Side-chain replacements in a minibinder against a streptococcal DUF7832 protein

The target is a DUF7832 domain-containing protein from Streptococcus: MTVENRLLDKADWYFENALTNYLHSYSLQKEELTQKDYREIYRWAVNHIGFFVTWLIQHDAKEMMSPDEETVFQSVKNEQTLGVDYLLDWCDGKLGTMDITKDFQAFVNDYYEHQYMDDYSEFVVYDLYDLPLEFLGSWEDYHQFAPVIDQAYAHYLAGKRFH

Its site spans helices and loops, faced by an 87-residue helical minibinder that starts as: EDEEERRRRNGQALNNIIAFLYKNGISSEKIKEILRRLFDYMRGEDDLGDDDFFDALAEDFGLDEMSDEALEELRELVLDFFDRRRQ

Computed backbone of the complex, before any changes:
């Protein structure tokens, strides 16, 4: 069990689906897309990762990879910047085991790999009345969602395993 | 086996259903209703078998107007989604 270097998730895995959803939602052709459009497509592609990264930051469970991140990291913690935008601008749209503090690595490796996407997608559809991969959550949306991860973590501490 | 490739596949079953429905001209509002029906089934709201459930879903939402090939592809995506959630 190495502590590190395992990729858990990344934007590139979802980009084509988000692109398709974006083109359909706005009745656009790919050739019409601007840089601003691509930024929004990437936000749609990673909102599920961004919500999880936000949870990690709010629980002191996210490692900063560089001291240069300190200002934006605190901006996320203070709810002035979306975790999605921190993820895209500072984490290359990726979540890996090195992004997670040692105390949380076992939980995240288990929950994220086996159940997180199901919990996220179900919540977005049922509780937010929206669709994954065409949704960018506000801080208010995050606060409604965070108890889903809180509950998974509490169950993990009580002995539940998700694999 | 490639952990990254497995991870990629595991995270996308529902998303592939959504993309396929859009590709076949289904509106976002109807997609939301279809997905809620899938989750209701998974929660035990319905005691049909998977294939009988899919047939009812397709009839109720008018999806049988899709080509036979497209409808069969959707069935495979939905059944794959069910299988992955039951693991």
């Amino acid at each position: 069990m190495t502590v590190e270097n395992r990729l858990l998730d990344k934007a590139d895995w979802y980009f084509e689906n988000a692109l398709t959803n974006y083109l359909h939602s706005y009745s656009l052709q790919k050739e019409e897309l601007t840089q601003k459009d691509y930024r929004e497509i990437y936000r749609w592609a990673v909102n599920h990762i961004g919500f999880f990264v936000t949870w990690l930051i709010q629980h002191d469970a996210k490692e900063m990879m560089s001291p240069d991140e300190e200002t934006v990291f605190q901006s996320v913690k203070n709810e002035q910047t979306l975790g999605v935008d921190y993820l895209l601008d500072w984490c290359d749209g990726k979540l890996g085991t090195m992004d997670i503090t040692k105390d949380f690595q076992a939980f995240v490796n288990d929950y994220y790999e086996h159940q997180y996407m199901d919990d996220y997608s179900e919540f977005v559809v049922y509780d937010l009345y929206d669709l994954p991969l065409e949704f960018l959550g506000s801080w208010e949306d995050y606060h409604q969602f965070a108890p889903v991860i809180d509950q998974a973590y509490a169950h993990y501490l009580a002995g539940k395993r998700f694999h | 086996e490639d952990e990254e490739e497995r991870r990629r596949r595991n995270g996308q079953a529902l998303n592939n259903i959504i993309a396929f429905l859009y590709k076949n001209g289904i509106s976002s509002e109807k997609i939301k209703e279809i997905l809620r029906r899938l989750f209701d089934y998974m929660r035990g709201e319905d005691d049909l078998g998977d294939d009988d459930f899919f047939d009812a879903l397709a009839e109720d939402f008018g999806l049988d107007e899709m080509s036979d090939e497209a409808l069969e592809e959707l069935r495979e995506l939905v059944l794959d989604f069910f299988d992955r959630r039951r693991q």

Binder helix 1 lies by target W13 and E113, helix 2 runs from target Y14 toward H24 and E134, and helix 3 covers target E122, V125, Y126 and Y129. All complexes here are computed models, and the outcomes are predictions drawn from them, not measurements.

1. The replacements are R to Y at position 8 and F to N at position 39. R8 rests on target W13, and F39 on target E122, V125 and Y126. Predicted verdict against the start: a large loss. Y8 adds a hydrogen bond to the W13 backbone, but N39 reaches only Y126. Lost nonpolar cover at position 39 may contribute.

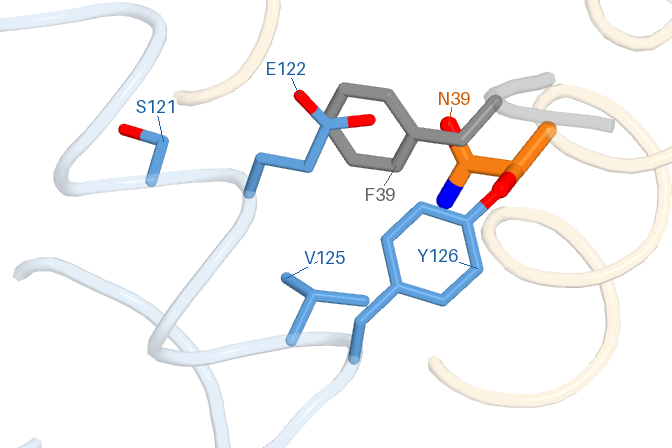
F to N at position 39 by target E122, V125 and Y126, with the old side chain gray, the new orange and the target blue. These views use one predicted model apiece and draw its polar contacts as dashes; some don't hold up in repeat predictions, and the text doesn't count them.

2. This design has A to H at position 19, which grazes target N17 and N21, and L to V at position 35, which touches target V125 and L131. With both introduced, the modelled complex is weaker. H19 hydrogen-bonds to N17 and meets target T20, while V35 keeps both partners. Binder Y22 stops packing against target E134, perhaps nudged by the larger histidine.

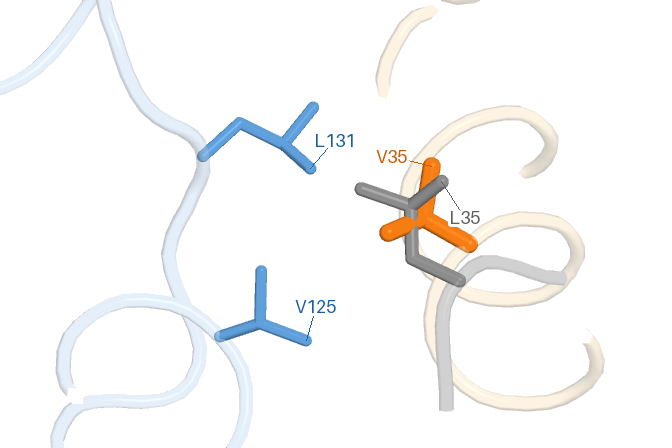
L to V at position 35, with target V125 and L131.

3. R to K at position 8, against target W13: predicted to bind better than the running best. K8 still lies on W13, and binder E3 no longer sits near the like charge of target E113. Less repulsion may help, though other contacts also disappear. K8 is carried forward.

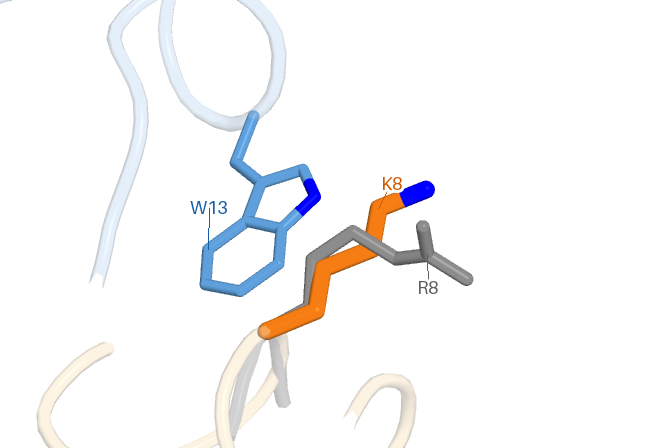
R to K at position 8, beside target W13.

4. L to S at position 14 and I to F at position 18 are scored together. In helix 2, L14 skims target S121, V125 and P132, and I18 sits on P132. Predicted verdict: a large loss. S14 grazes only S121, and F18 shifts to target N21 and L131. The pair probably spoils a nonpolar fit around the proline.

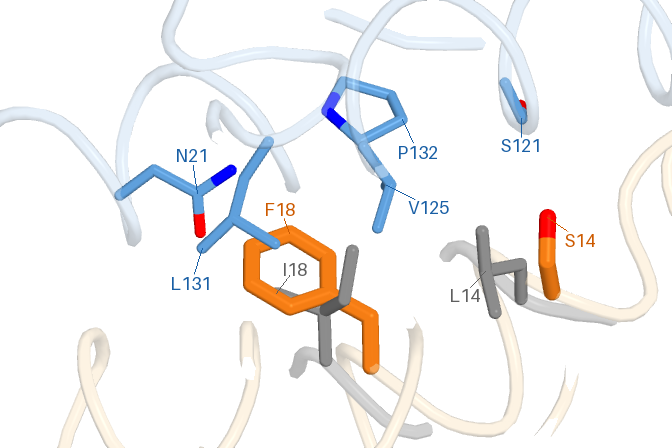
L to S at position 14 and I to F at position 18, with target N21, S121, L131 and P132.

5. The replacements are Q to M at position 12, which touches target Y14, and I to V at position 26, a loop residue without a stable target contact. When they are introduced, the predicted complex is weaker. M12 keeps Y14 and V26 stays clear, but binder N10, R36 and R85 lose hydrogen bonds to the target backbone, possibly through a shift in seating.

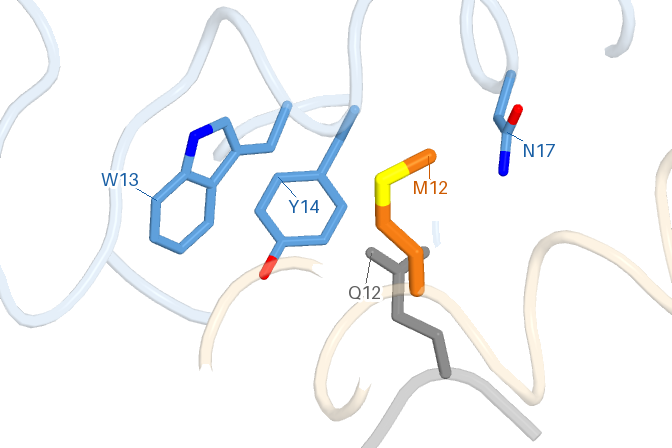
Q to M at position 12, with target W13, Y14 and N17.

6. R to L at position 43, where arginine forms a salt bridge with target E122 and leans on target Y126: predicted to bind more poorly than the running best. L43 retains Y126 but cannot pair with the carboxylate, which likely explains the drop.

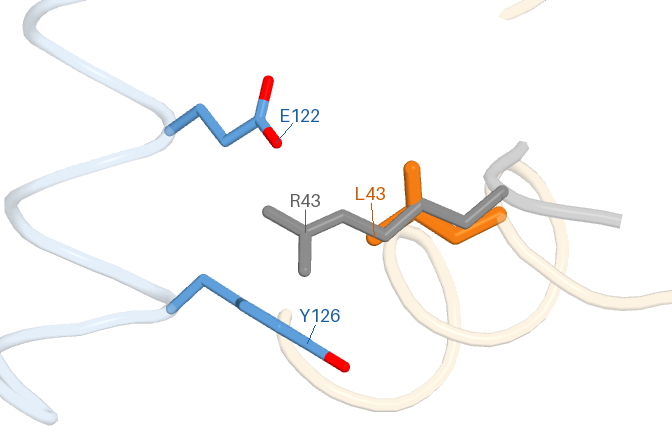
R to L at position 43, with target E122 and Y126.

7. A to S at position 19 is scored alone; the alanine now has no consistent target partner. Predicted verdict: neutral. S19 hydrogen-bonds to target N17 and N21 and touches T20. Such bonds may only repay the cost of displacing water, and A19 stays.

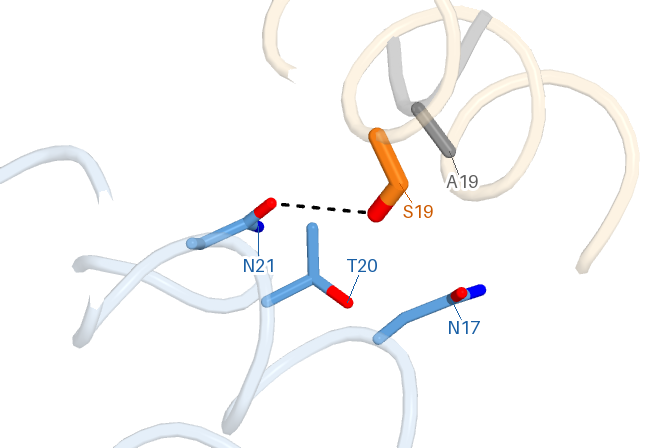
A to S at position 19, with target N17, T20 and N21.

8. This design has R to K at position 43 and R to Y at position 85. Both arginines pair with target E122, and R85, in helix 5, also with target D118. With both replaced, the modelled complex is far weaker. K43 keeps its salt bridge, whereas Y85 offers only packing on D118 and a hydrogen bond to E122. Removing a positive charge from this acidic patch is the likely cost.

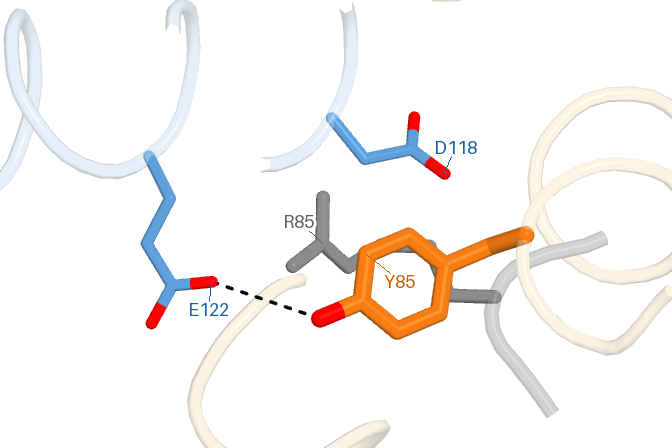
R to Y at position 85, with target D118 and E122.

9. K to Y at position 8, on target W13, and N to S at position 15, on target L133: predicted to bind far more poorly than the running best. Both contacts persist, and S15 adds a hydrogen bond to target N17. Binder N10 and R85 lose bonds to the target backbone, but the local contacts do not explain so large a drop.

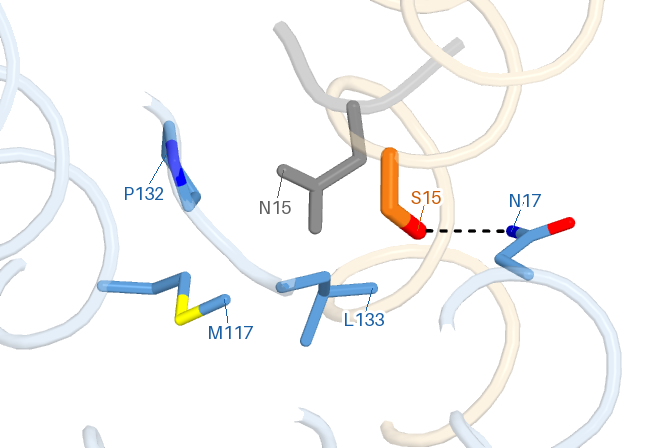
N to S at position 15, with target N17 and L133.

10. L to S at position 35 and R to V at position 36 are scored in helix 3. L35 touches target V125; R36 lies along target Y126 and Y129, hydrogen-bonding to the Y126 backbone. Predicted verdict: a gain. S35 keeps V125, while V36 only brushes V125 and Y126. Binder Q12, L14 and N16 gain contacts, so smaller side chains here may let helix 2 settle. Both replacements are carried forward.

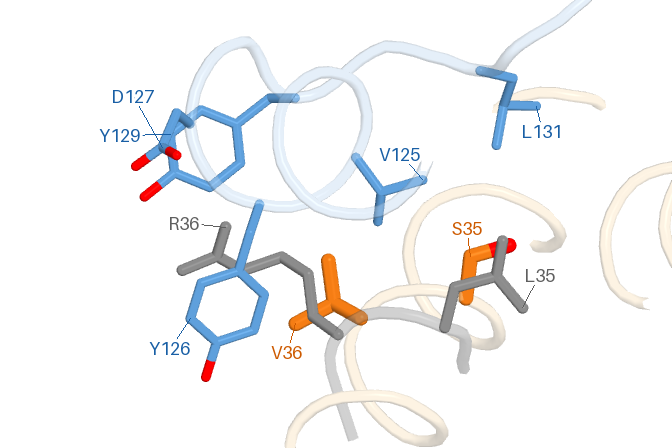
L to S at position 35 and R to V at position 36, with target V125, Y126 and Y129.

11. The replacements are K to W at position 8 and Q to Y at position 12. K8 rests on target W13, while Q12 bonds to its backbone and touches target Y14. When they are introduced, the predicted complex is far weaker. Y12 hydrogen-bonds to target D9 and Y14, but W8 and binder E4 come off W13. The two rings may be too bulky for the earlier arrangement.

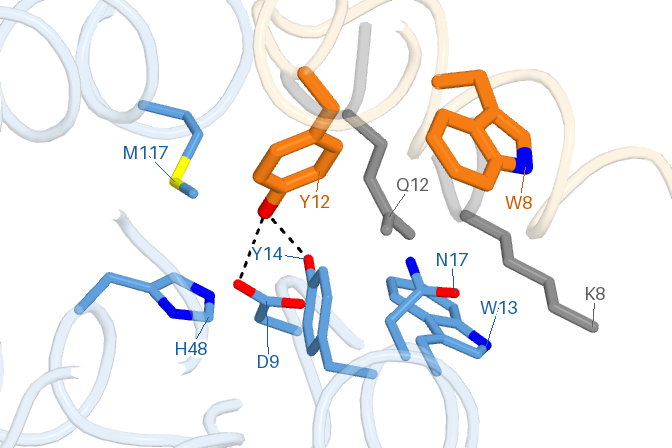
K to W at position 8 and Q to Y at position 12, with target D9, W13, Y14 and M117.

12. R to K at position 43, which engages target E122 and Y126: predicted to be on par with the running best. Lysine preserves both the salt bridge and the packing, suggesting that either positive side chain serves and that position 85 drives the loss in design 8. R43 stays.

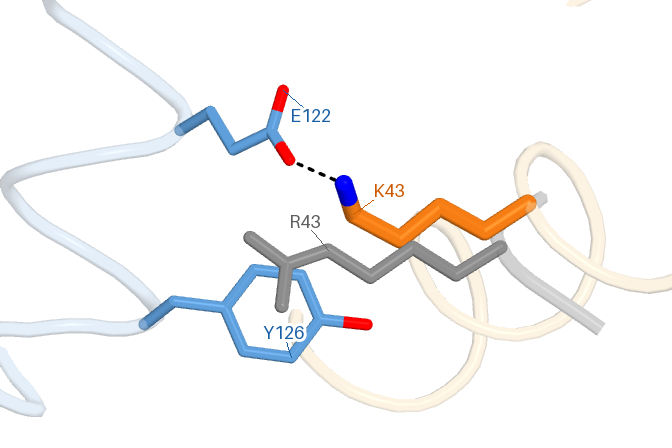
R to K at position 43, with target E122 and Y126.

13. K to Q at position 32 and R to Y at position 85 are scored together. K32 lies across target Y129 and L131; R85 touches target D118 and pairs with E122. Predicted verdict: a large loss. The binder cannot be placed reliably, so its new contacts are unknown. Losing two positive charges plausibly hurts against this acidic face.

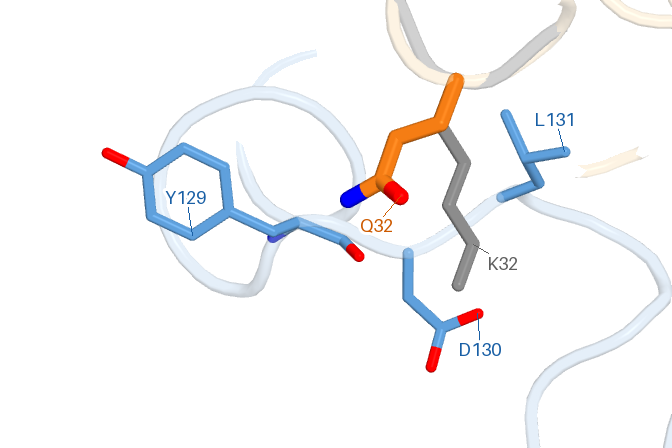
K to Q at position 32, laid onto the earlier design's pose, with target Y129, D130 and L131.

14. This design has K to I at position 8, on target W13, and K to Y at position 23, on target T20. With both introduced, the modelled complex is weaker. I8 keeps W13, but Y23 and binder A19 leave T20, and binder I18 leaves target P132. Helix 2 may be loosening, though either replacement could be responsible.

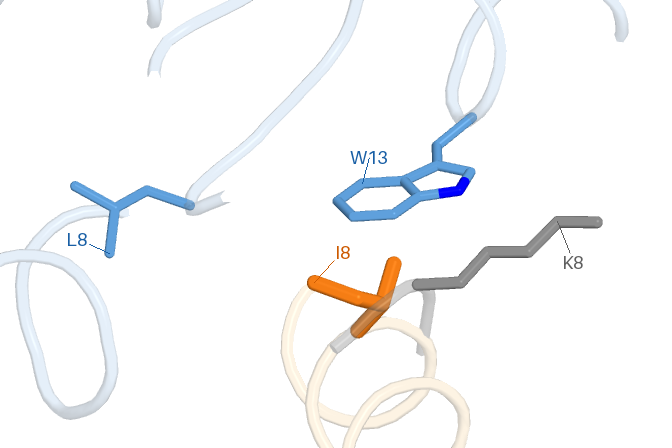
K to I at position 8, with target L8 and W13.

15. The replacements are R to K at position 7 and Q to W at position 12. R7 contacts target R6, L7 and W13 and pairs with target E113; Q12 meets target W13 and Y14. The pair in the binder: expected to bind far more poorly than the running best. K7 holds no lasting contact, and W12 lies on Y14 and target L133 without the bond to the W13 backbone. Its bulk may force a different pose.

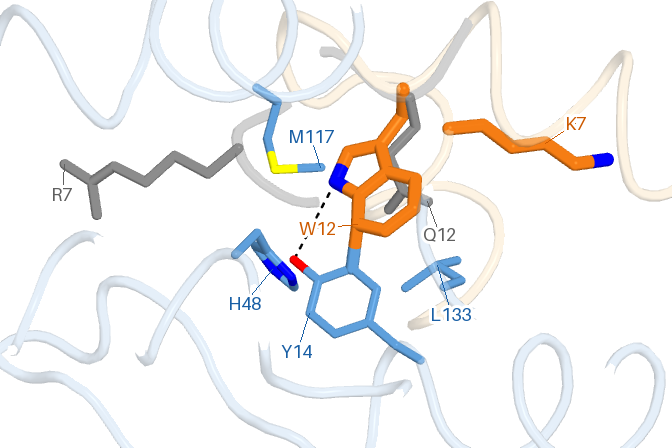
R to K at position 7 and Q to W at position 12, with the old binder laid onto the new pose near target Y14 and L133.

16. R to L at position 7 and F to L at position 39 are scored together. R7 pairs with target E113 but sits near the like charge of target R6; F39 covers target E122, V125 and Y126. Predicted verdict: a gain. Binder L7 nestles against target W13 and E113, and L39 keeps its predecessor's partners while adding a backbone hydrogen bond to Y126. Aliphatic packing seems to suit both places, though neither is tested alone. Both leucines are carried forward.

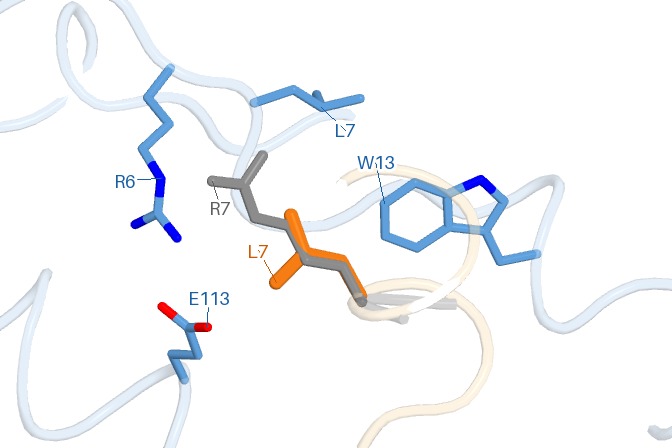
R to L at position 7, with target R6, L7, W13 and E113.

17. N to G at position 15 removes a side chain that touches target L133. When it is introduced, the predicted complex is about as tight. G15 only skims target N17 and L133, suggesting that the asparagine contributes little. N15 stays.

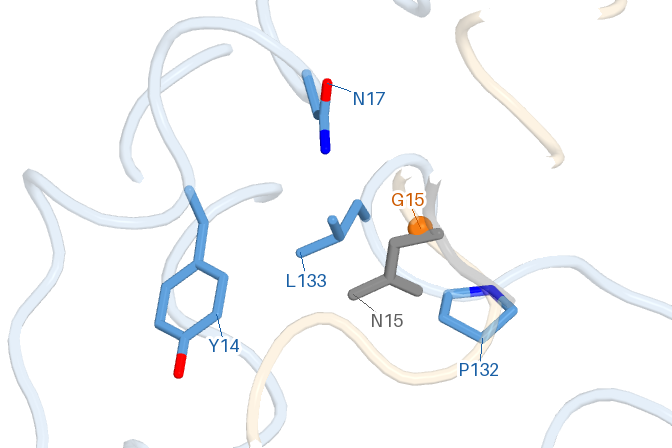
N to G at position 15, with target N17 and L133.

18. The replacements are E to D at position 3 and Q to V at position 12. E3 pairs with target R6; Q12 touches target Y14 and hydrogen-bonds to target N17 and the W13 backbone. The pair in the binder: predicted to bind more poorly than the running best. D3 loses the salt bridge, perhaps for lack of reach, and V12 keeps only Y14. Either polar loss could matter.

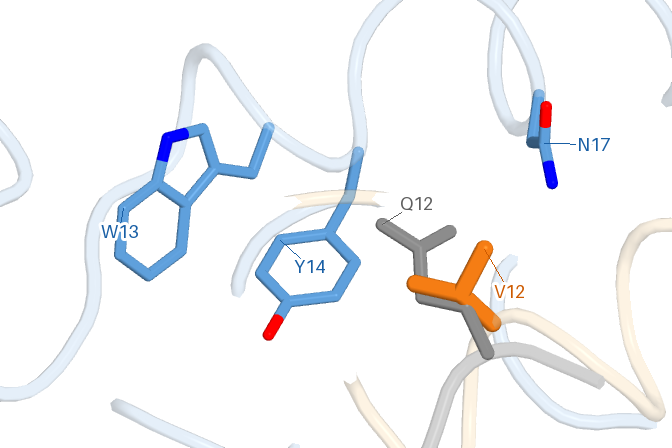
Q to V at position 12, with target W13, Y14 and N17.

The best overall is design 16, which carries L7, K8, S35, V36 and L39 and is predicted to bind far better than the start, with a confidently modelled interface: EDEEERLKRNGQALNNIIAFLYKNGISSEKIKEISVRLLDYMRGEDDLGDDDFFDALAEDFGLDEMSDEALEELRELVLDFFDRRRQ

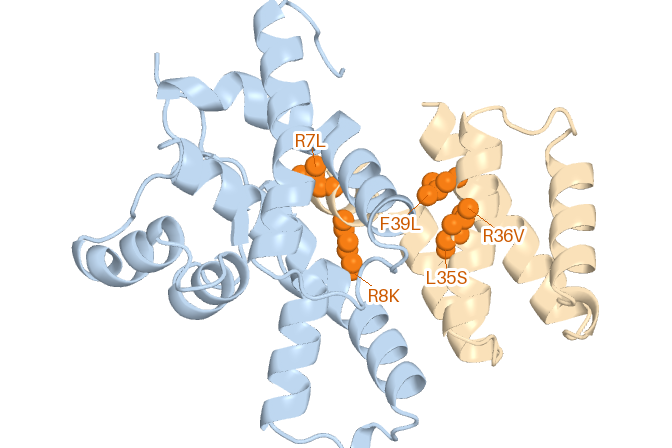
The final complex, with the target pale blue, the binder pale orange and side chains that differ from the start as orange spheres.

The predictions favor positive charge facing target D118 and E122: arginine or lysine at binder position 43, and arginine at 85. Around target W13 and Y14, they favor binder L7, K8 and a hydrogen-bonding Q12. Along target V125 to P132, they favor the compact binder pair S35 and V36, with nonpolar L14, I18 and L39 and the long K32 alongside. Binder position 15 tolerates glycine, and extra hydrogen bonds from position 19 bring no predicted benefit.

The models disfavor losing the charge at binder position 43. On the less certain evidence of paired replacements, they also disfavor aromatic rings at binder positions 8, 12, 18 and 85, nonpolar substitutes for Q12, and small polar side chains at 14 and 39.